Researcher: This nanobody covers a methionine-rich surface of a putative zinc ribbon domain-containing protein, where helices meet short strands and loops.

The target sequence is: MDQTTKQMCESCGMPTDDKTSSKFDTRYCIYCQDQNTRVLKSKKEVREGSIQAAMRLMNKSRKEAEKMADEMMSKLPRWQTQKRIS

The starting nanobody is: DVQLVESGGGLVQAGGSLRLSCAASGFTLRYYYMYWGRQAPGKGREWVSGIWEAIGFIAYASSVKGRFTISRDNAKNTLYLQMNNLKPEDTALYYCAKLRGGFFHVEDADEYVYWGQGTQVTVSS

Co-folded model of the target and the binder:
């Protein structure tokens, strides 16, 4: 299995392969784009997932987790307005 | 398969330093959120520091910020924790961890964490 270069979900950063990439848009993983409806998770939904991870796995308060989620998401292509404008 | 092997622990005086290593195999470390945790006797697991190189993210628990530095060597597929100015309260079993699923999908993709057996750090006064 090739482990040197992987495509990453532009919405959540998860490394993807043929099984976990969306069949509708390979920029996204199957967890961010519903494979039945083609609907992408909203920013609010992706953000909430990150908040829950930070609270559960890193013992952050909700306030701390929100700050961390916003920082992480600002570094992902889907949420960077400069890339979408240029 | 995924394997994580920690090393570099030991007995050290308060104020001293140690560098922990976590050799990873079965995946390419730089693509995943990786972290160090620790567990002291009689306490629950505590997150210490995390790195997600693919998005340029590094974070520290407040109890170790300024004293510990997380880093990696991608050529060796190895994660490091440099621990300086160690205190007796840093005494714990230290382990590195990788999420099975994506960080943002803890509830959807099962949050199971791969972790190693750990390396003991004991800080004497």
């Amino acid at each position: 299995m090739d482990q040197t270069t992987k495509q990453m979900c532009e919405s959540c950063g998860m490394p993807t392969d043929d099984k976990t990439s969306s069949k509708f848009d390979t920029r996204y993983c199957i967890y961010c784009q519903d494979q039945n409806t083609r609907v992408l998770k909203s920013k609010k939904e992706v953000r909430e997932g990150s908040i829950q991870a930070a609270m559960r796995l890193m013992n952050k308060s909700r306030k701390e987790a929100e700050k961390m989620a916003d920082e992480m998401m600002s570094k992902l292509p889907r949420w960077q307005t400069q890339k979408r404008i240029s | 398969d995924v394997q994580l092997v920690e090393s570099g622990g030991g007995l050290v005086q308060a104020g001293g330093s140690l560098r922990l290593s976590c050799a990873a195999s079965g995946f390419t470390l730089r693509y995943y959120y990786m972290y160090w945790g620790r567990q002291a006797p009689g306490k629950g697991r505590e997150w210490v520091s995390g790195i997600w190189e693919a998005i340029g993210f590094i974070a520290y628990a407040s109890s170790v910020k300024g004293r510990f530095t997380i880093s990696r060597d991608n050529a060796k597929n190895t994660l490091y924790l440099q621990m300086n100015n160690l205190k007796p309260e840093d005494t714990a079993l230290y382990y590195c961890a990788k999420l099975r699923g994506g960080f943002f999908h803890v509830e959807d993709a099962d949050e199971y964490v791969y972790w190693g057996q750990g390396t003991q750090v004991t800080v004497s006064s």

Modeller: Every structure and outcome here comes from comparing computed predictions, and none is measured. Numbering is sequential along each chain and follows no antibody scheme. Each mutant is compared with the baseline, the best design so far.

Researcher: What does V106A do in CDR3?

Modeller: Predicted binding is about the same, so the baseline stays. The binder's Val106 rests against target Ala53, while the smaller alanine only grazes Ala53 and Leu57. Binder Tyr33 and His105 also lose their contacts with target Met58 and Cys29, respectively, at little apparent cost.

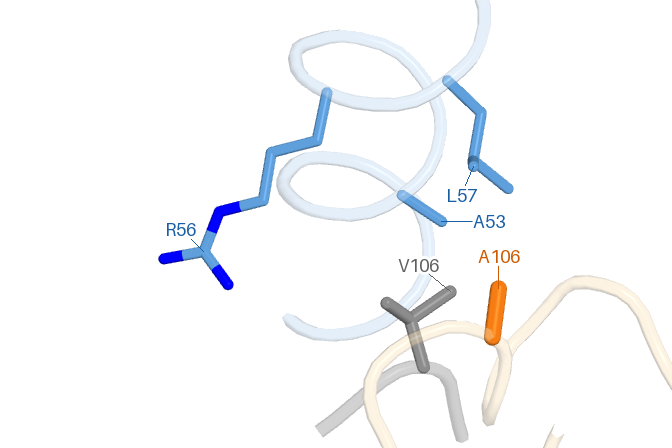
V106A beside target Ala53, Arg56 and Leu57, with the old side chain gray, the new one orange and target residues blue. Here and below, any dashes link polar atoms that lie close in one sampled model; the text goes by what most predictions agree on, which may be fewer bonds.

Researcher: And Y32N, in CDR1?

Modeller: The mutant is about as likely to bind, by the model, and is not kept. The binder's Tyr32 ring lies against target Pro15, which asparagine hardly reaches. That packing seems dispensable here.

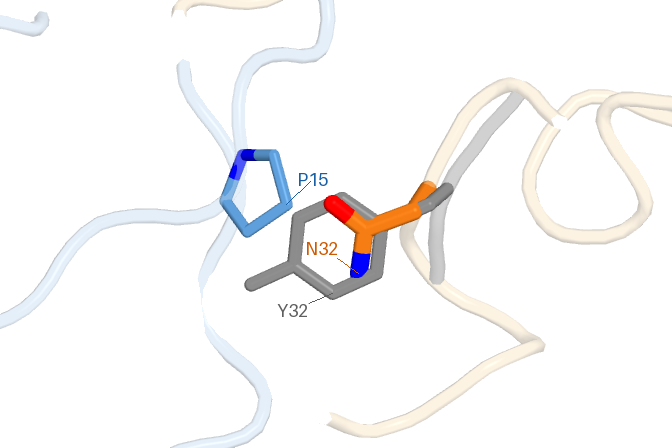
Y32N next to target Pro15.

Researcher: What about F104D+H105W in CDR3?

Modeller: Predicted binding is far weaker, and the pair is dropped. In the baseline, binder Phe104 sits among target Cys12, Val46, Ser50, Met73 and Leu76, and binder His105 meets target Cys12, Cys29 and Tyr31. The mutant has no reliable placement. Burying a charged aspartate in that largely nonpolar pocket is a plausible cause, though the bulky tryptophan could contribute.

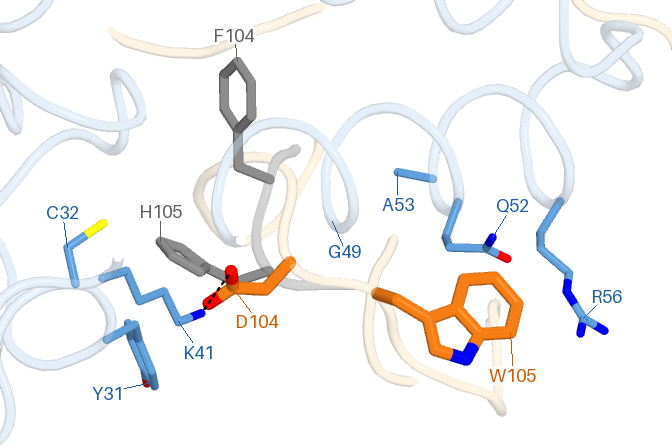
F104D+H105W with target residues including Tyr31, Cys32, Gly49 and Ala53.

Researcher: How does F57L+G102S+F103I fare?

Modeller: It is expected to be a much weaker binder and is set aside. The baseline's CDR2 Phe57 covers target Met68, Glu71 and Met72. In CDR3, Gly102 brushes target Met14, and Phe103 lies against target Ser50, Ala53, Ala54, Met58 and Met72. Removing both rings may leave these helices poorly covered, but the mutant's pose is uncertain and no single mutation can be blamed.

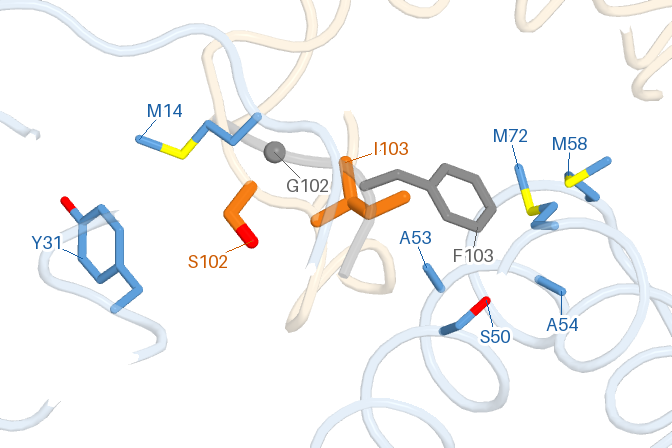
F103I and G102S laid onto the earlier design's pose, near target Met14, Ala53, Met58 and Met72.

Researcher: What happens with T28S+Y31D+F103I?

Modeller: Predicted binding hardly changes, and the baseline stands. In CDR1, Ser28 gives up threonine's contact with target Gln3. Binder Tyr31 lies against target Thr5, Lys6 and Pro15, whereas aspartate only skims the last two. Binder Ile103 stays hydrophobic and settles against target Met58, Met68 and Met72, while binder Tyr35 gains a hydrogen bond to the backbone of target Leu57. Isoleucine is tolerated in this company, which suggests the previous loss involves F57L or G102S.

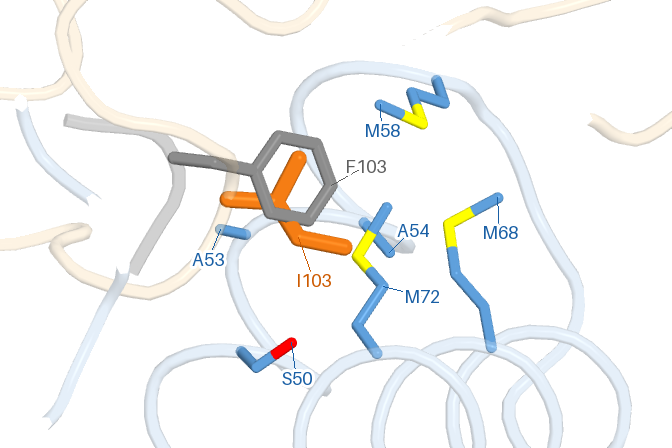
F103I among target Ser50, Ala53, Ala54, Met58, Met68 and Met72.

Researcher: And T28Y+Y32K+F104L?

Modeller: By the model it is far less likely to bind, so it is discarded. No dependable pose shows what replaces the contacts of binder Thr28 with target Gln3 or of binder Tyr32 with target Pro15. Leucine is nonpolar but may fill Phe104's pocket less well than a flat ring, although the CDR1 mutations could also be responsible.

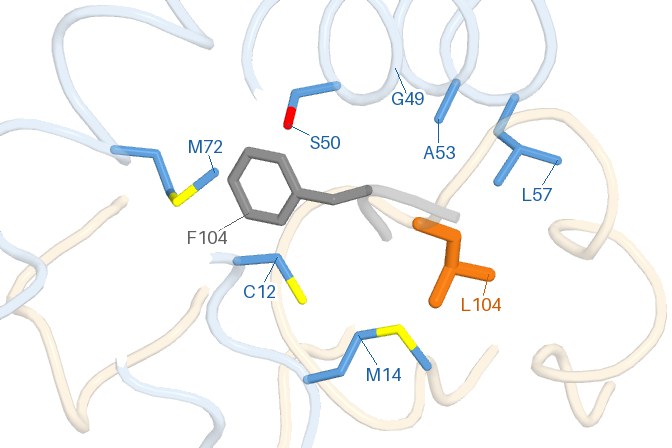
F104L with target residues including Cys12, Met14, Gly49 and Ser50.

Researcher: What does G56Y do in CDR2?

Modeller: It leaves predicted binding essentially level and is not adopted. Binder Gly56 just grazes target Lys75, and tyrosine finds no lasting partner, so the ring appears to add nothing.

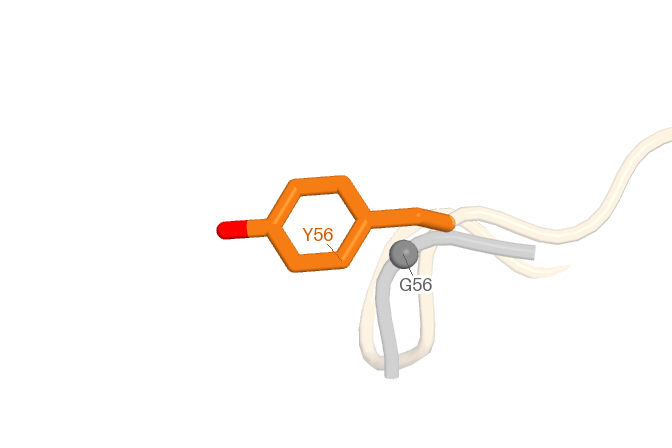
G56Y, with no target residue close enough to be drawn.

Researcher: How about Y32A+F57W+F104Y?

Modeller: A far weaker binder is expected, and the baseline is unchanged. The mutant cannot be placed with confidence. Alanine removes the ring beside target Pro15, tryptophan enlarges the one over target Met68 and Met72, and tyrosine adds a hydroxyl to the one near target Val46. Crowding or a buried polar group could explain the loss.

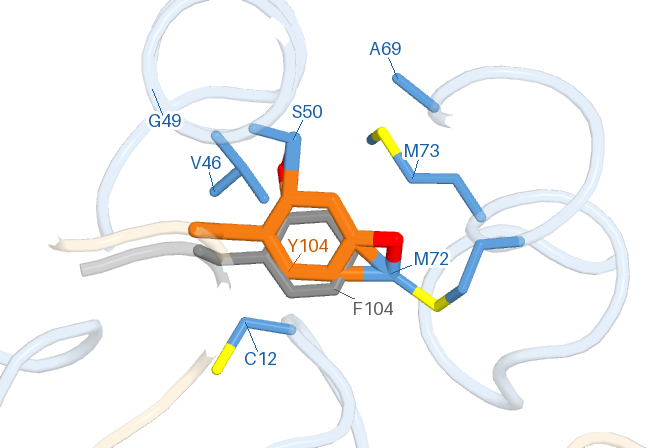
F104Y with target residues including Cys12, Val46, Ser50 and Met73.

Researcher: And Y31E+Y32K+G102T?

Modeller: Predicted binding is much weaker, so none of these is kept. Both binder tyrosines that touch target Pro15 become charged, and a branched threonine replaces the glycine near target Met14. Lost aromatic packing or a strained CDR3 is plausible, but there is no trustworthy pose to decide between them.

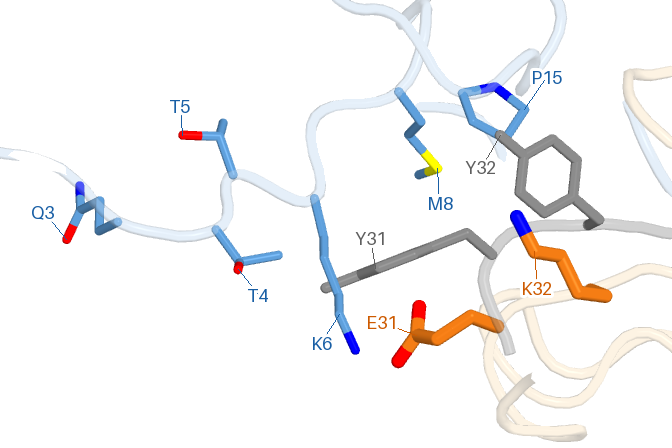
Y31E and Y32K near target Thr5, Lys6, Met8 and Pro15.

Researcher: What comes of G26A+F27I+I55T?

Modeller: This mutant is less likely to bind, by the model, and is dropped. Binder position 26 has no steady contact either way, and Ile27 loses phenylalanine's faint touch on target Gln3. In CDR2, Thr55 still meets target Lys75 and Leu76, but offers less nonpolar surface than isoleucine. That may matter, as may binder Tyr33 and Ala54 slipping off target Met58 and Met8.

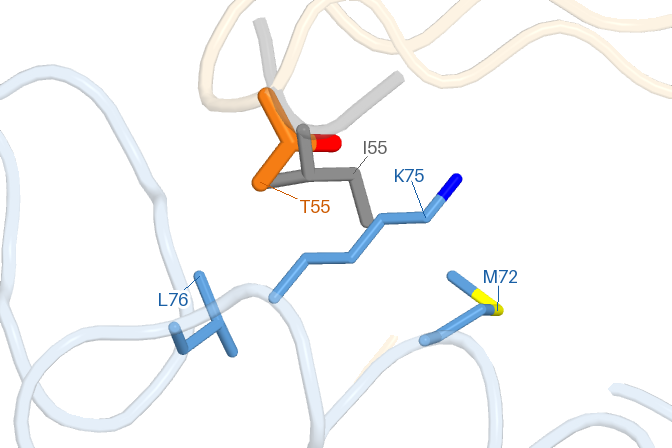
I55T beside target Met72, Lys75 and Leu76.

Researcher: What does T28S do alone?

Modeller: Predicted binding is much the same, and threonine stays. Losing the methyl group removes the contact with target Gln3, while binder Val106 picks up target Leu57. The Gln3 contact looks peripheral.

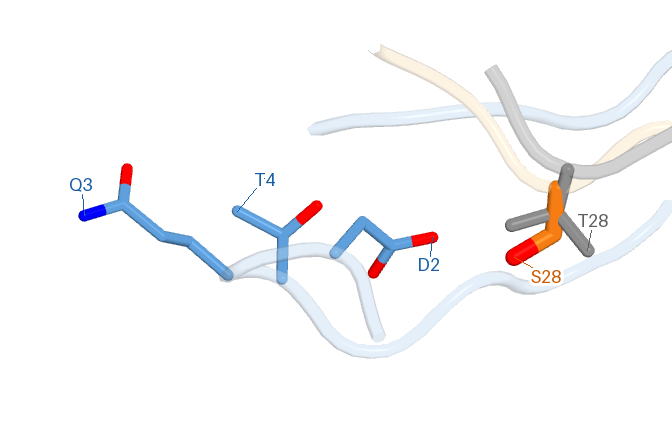
T28S near target Asp2, Gln3 and Thr4.

Researcher: And Y32W+A54L+L99E?

Modeller: The model makes it far less likely to bind, so it goes no further. Larger side chains replace binder Tyr32, on target Pro15, and binder Ala54, on target Met8. CDR3's Leu99, which brushes target Leu57, becomes charged. Either bulk or charge might disturb these nonpolar contacts, but the new pose is too uncertain to tell.

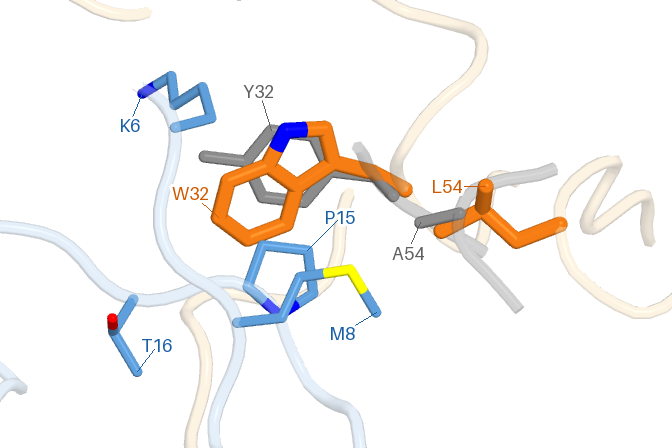
Y32W and A54L near target Lys6, Met8, Pro15 and Thr16.

Researcher: What about F27I+G102P+H105R?

Modeller: Predicted binding is stronger, and this becomes the baseline. Where binder Gly102 only brushes target Met14, proline fits against target Cys12, Met14 and Tyr31. Binder Arg105 keeps only target Tyr31 of histidine's partners, and Ile27 has no steady contact. Binder Phe104 trades target Met73 and Leu76 for that same tyrosine. Elsewhere, binder Trp47 gains target Leu57, and the backbone of binder Tyr60 hydrogen-bonds to target Lys60. Proline may add nonpolar surface and stiffen the loop, but its effect is not isolated.

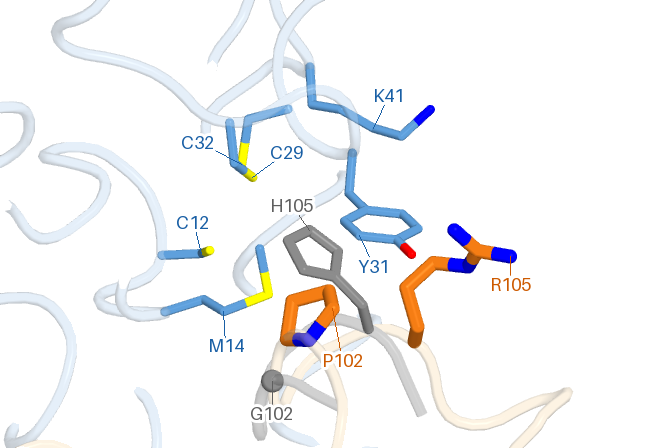
H105R and G102P with target Cys12, Met14, Cys29 and Tyr31.

Researcher: How does R30Y+A109P fare?

Modeller: It is expected to be a stronger binder, and both mutations join the baseline. Binder position 30 makes no lasting contact before or after. In CDR3, Pro109 reaches target Arg56 and Leu57, which alanine does not, and the backbone of binder Val106 gains a hydrogen bond to that arginine. The contacts point toward the proline, though R30Y may contribute.

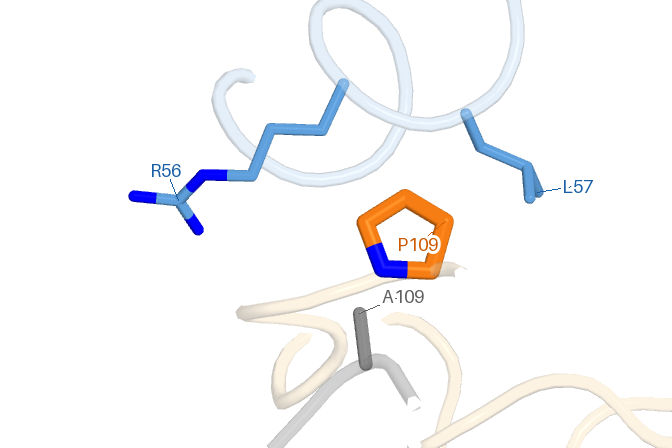
A109P beside target Arg56 and Leu57.

Researcher: And F57P?

Modeller: Predicted binding is far weaker, so phenylalanine stays. Binder Phe57 lies on target Glu71 and Met72 in this baseline, and with proline no convincing pose emerges. Proline removes the ring and restricts the backbone, so it may cost both packing and CDR2 shape.

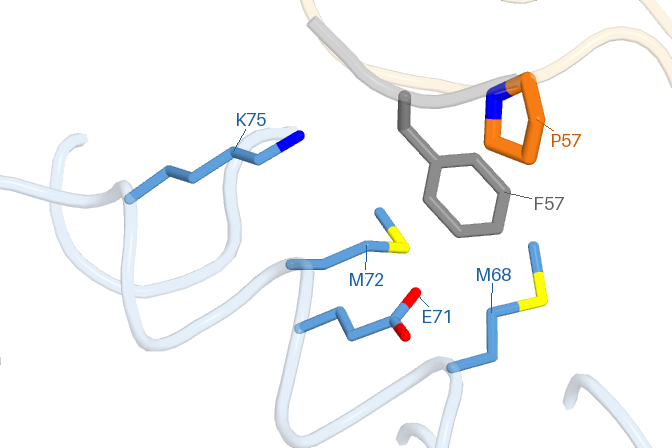
F57P with target Met68, Glu71, Met72 and Lys75.

Researcher: What does Y30F do?

Modeller: The model finds it about equally likely to bind, and tyrosine remains. Neither ring holds a contact with the target, so the hydroxyl seems unimportant.

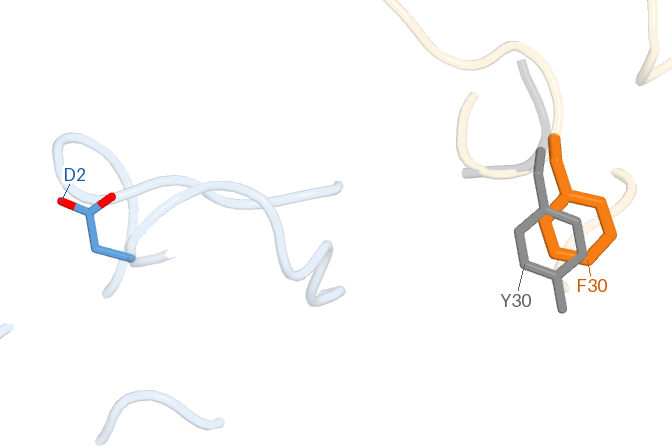
Y30F near target Asp2.

Researcher: And E107R, in CDR3?

Modeller: Predicted binding is stronger, and the mutation is carried forward. The backbone of binder Glu107 hydrogen-bonds to target Arg56, whereas Arg107 only grazes it. The contacts do not explain this gain, since a bond is lost and like charges become neighbors.

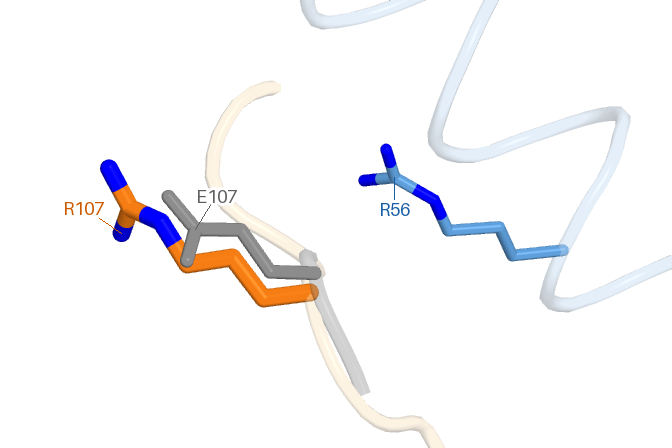
E107R beside target Arg56.

Researcher: Which design is best overall?

Modeller: It is the one carrying F27I+R30Y+G102P+H105R+E107R+A109P. Its predicted binding is far stronger than the starting design's, and its interface is modelled with confidence.

Its sequence is: DVQLVESGGGLVQAGGSLRLSCAASGITLYYYYMYWGRQAPGKGREWVSGIWEAIGFIAYASSVKGRFTISRDNAKNTLYLQMNNLKPEDTALYYCAKLRGPFFRVRDPDEYVYWGQGTQVTVSS

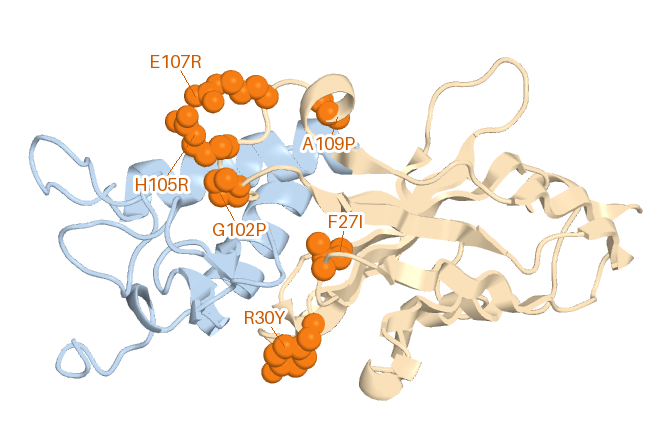
The whole final complex, with the target pale blue, the binder pale orange and side chains that differ from the start as orange spheres.

Researcher: So what does this target want from a binder?

Modeller: The predictions favor a mostly hydrophobic interface. Binder Phe57 covers target Met68, Glu71 and Met72, Phe103 lies between target Ala53, Met58 and Met72, and Phe104 fills the pocket by target Cys12 and Val46. Isoleucine can stand in at 103 in one combination. Around these, binder Tyr31 and Trp52 cover target Met8, and binder Trp47 covers target Met58.

They also favor CDR3 prolines at 102, against target Met14, and at 109, against target Leu57, though each arrives with other mutations. Arginine is preferred to glutamate at 107 for reasons that remain unclear. Binder positions 28, 30, 32, 56 and 106 each tolerate a single substitution.

The predictions argue against proline at 57. More tentatively, they argue against any replacement of Phe57 or Phe104, and against serine or threonine at 102. Every such mutant has much weaker predicted binding, but only F57P is seen alone.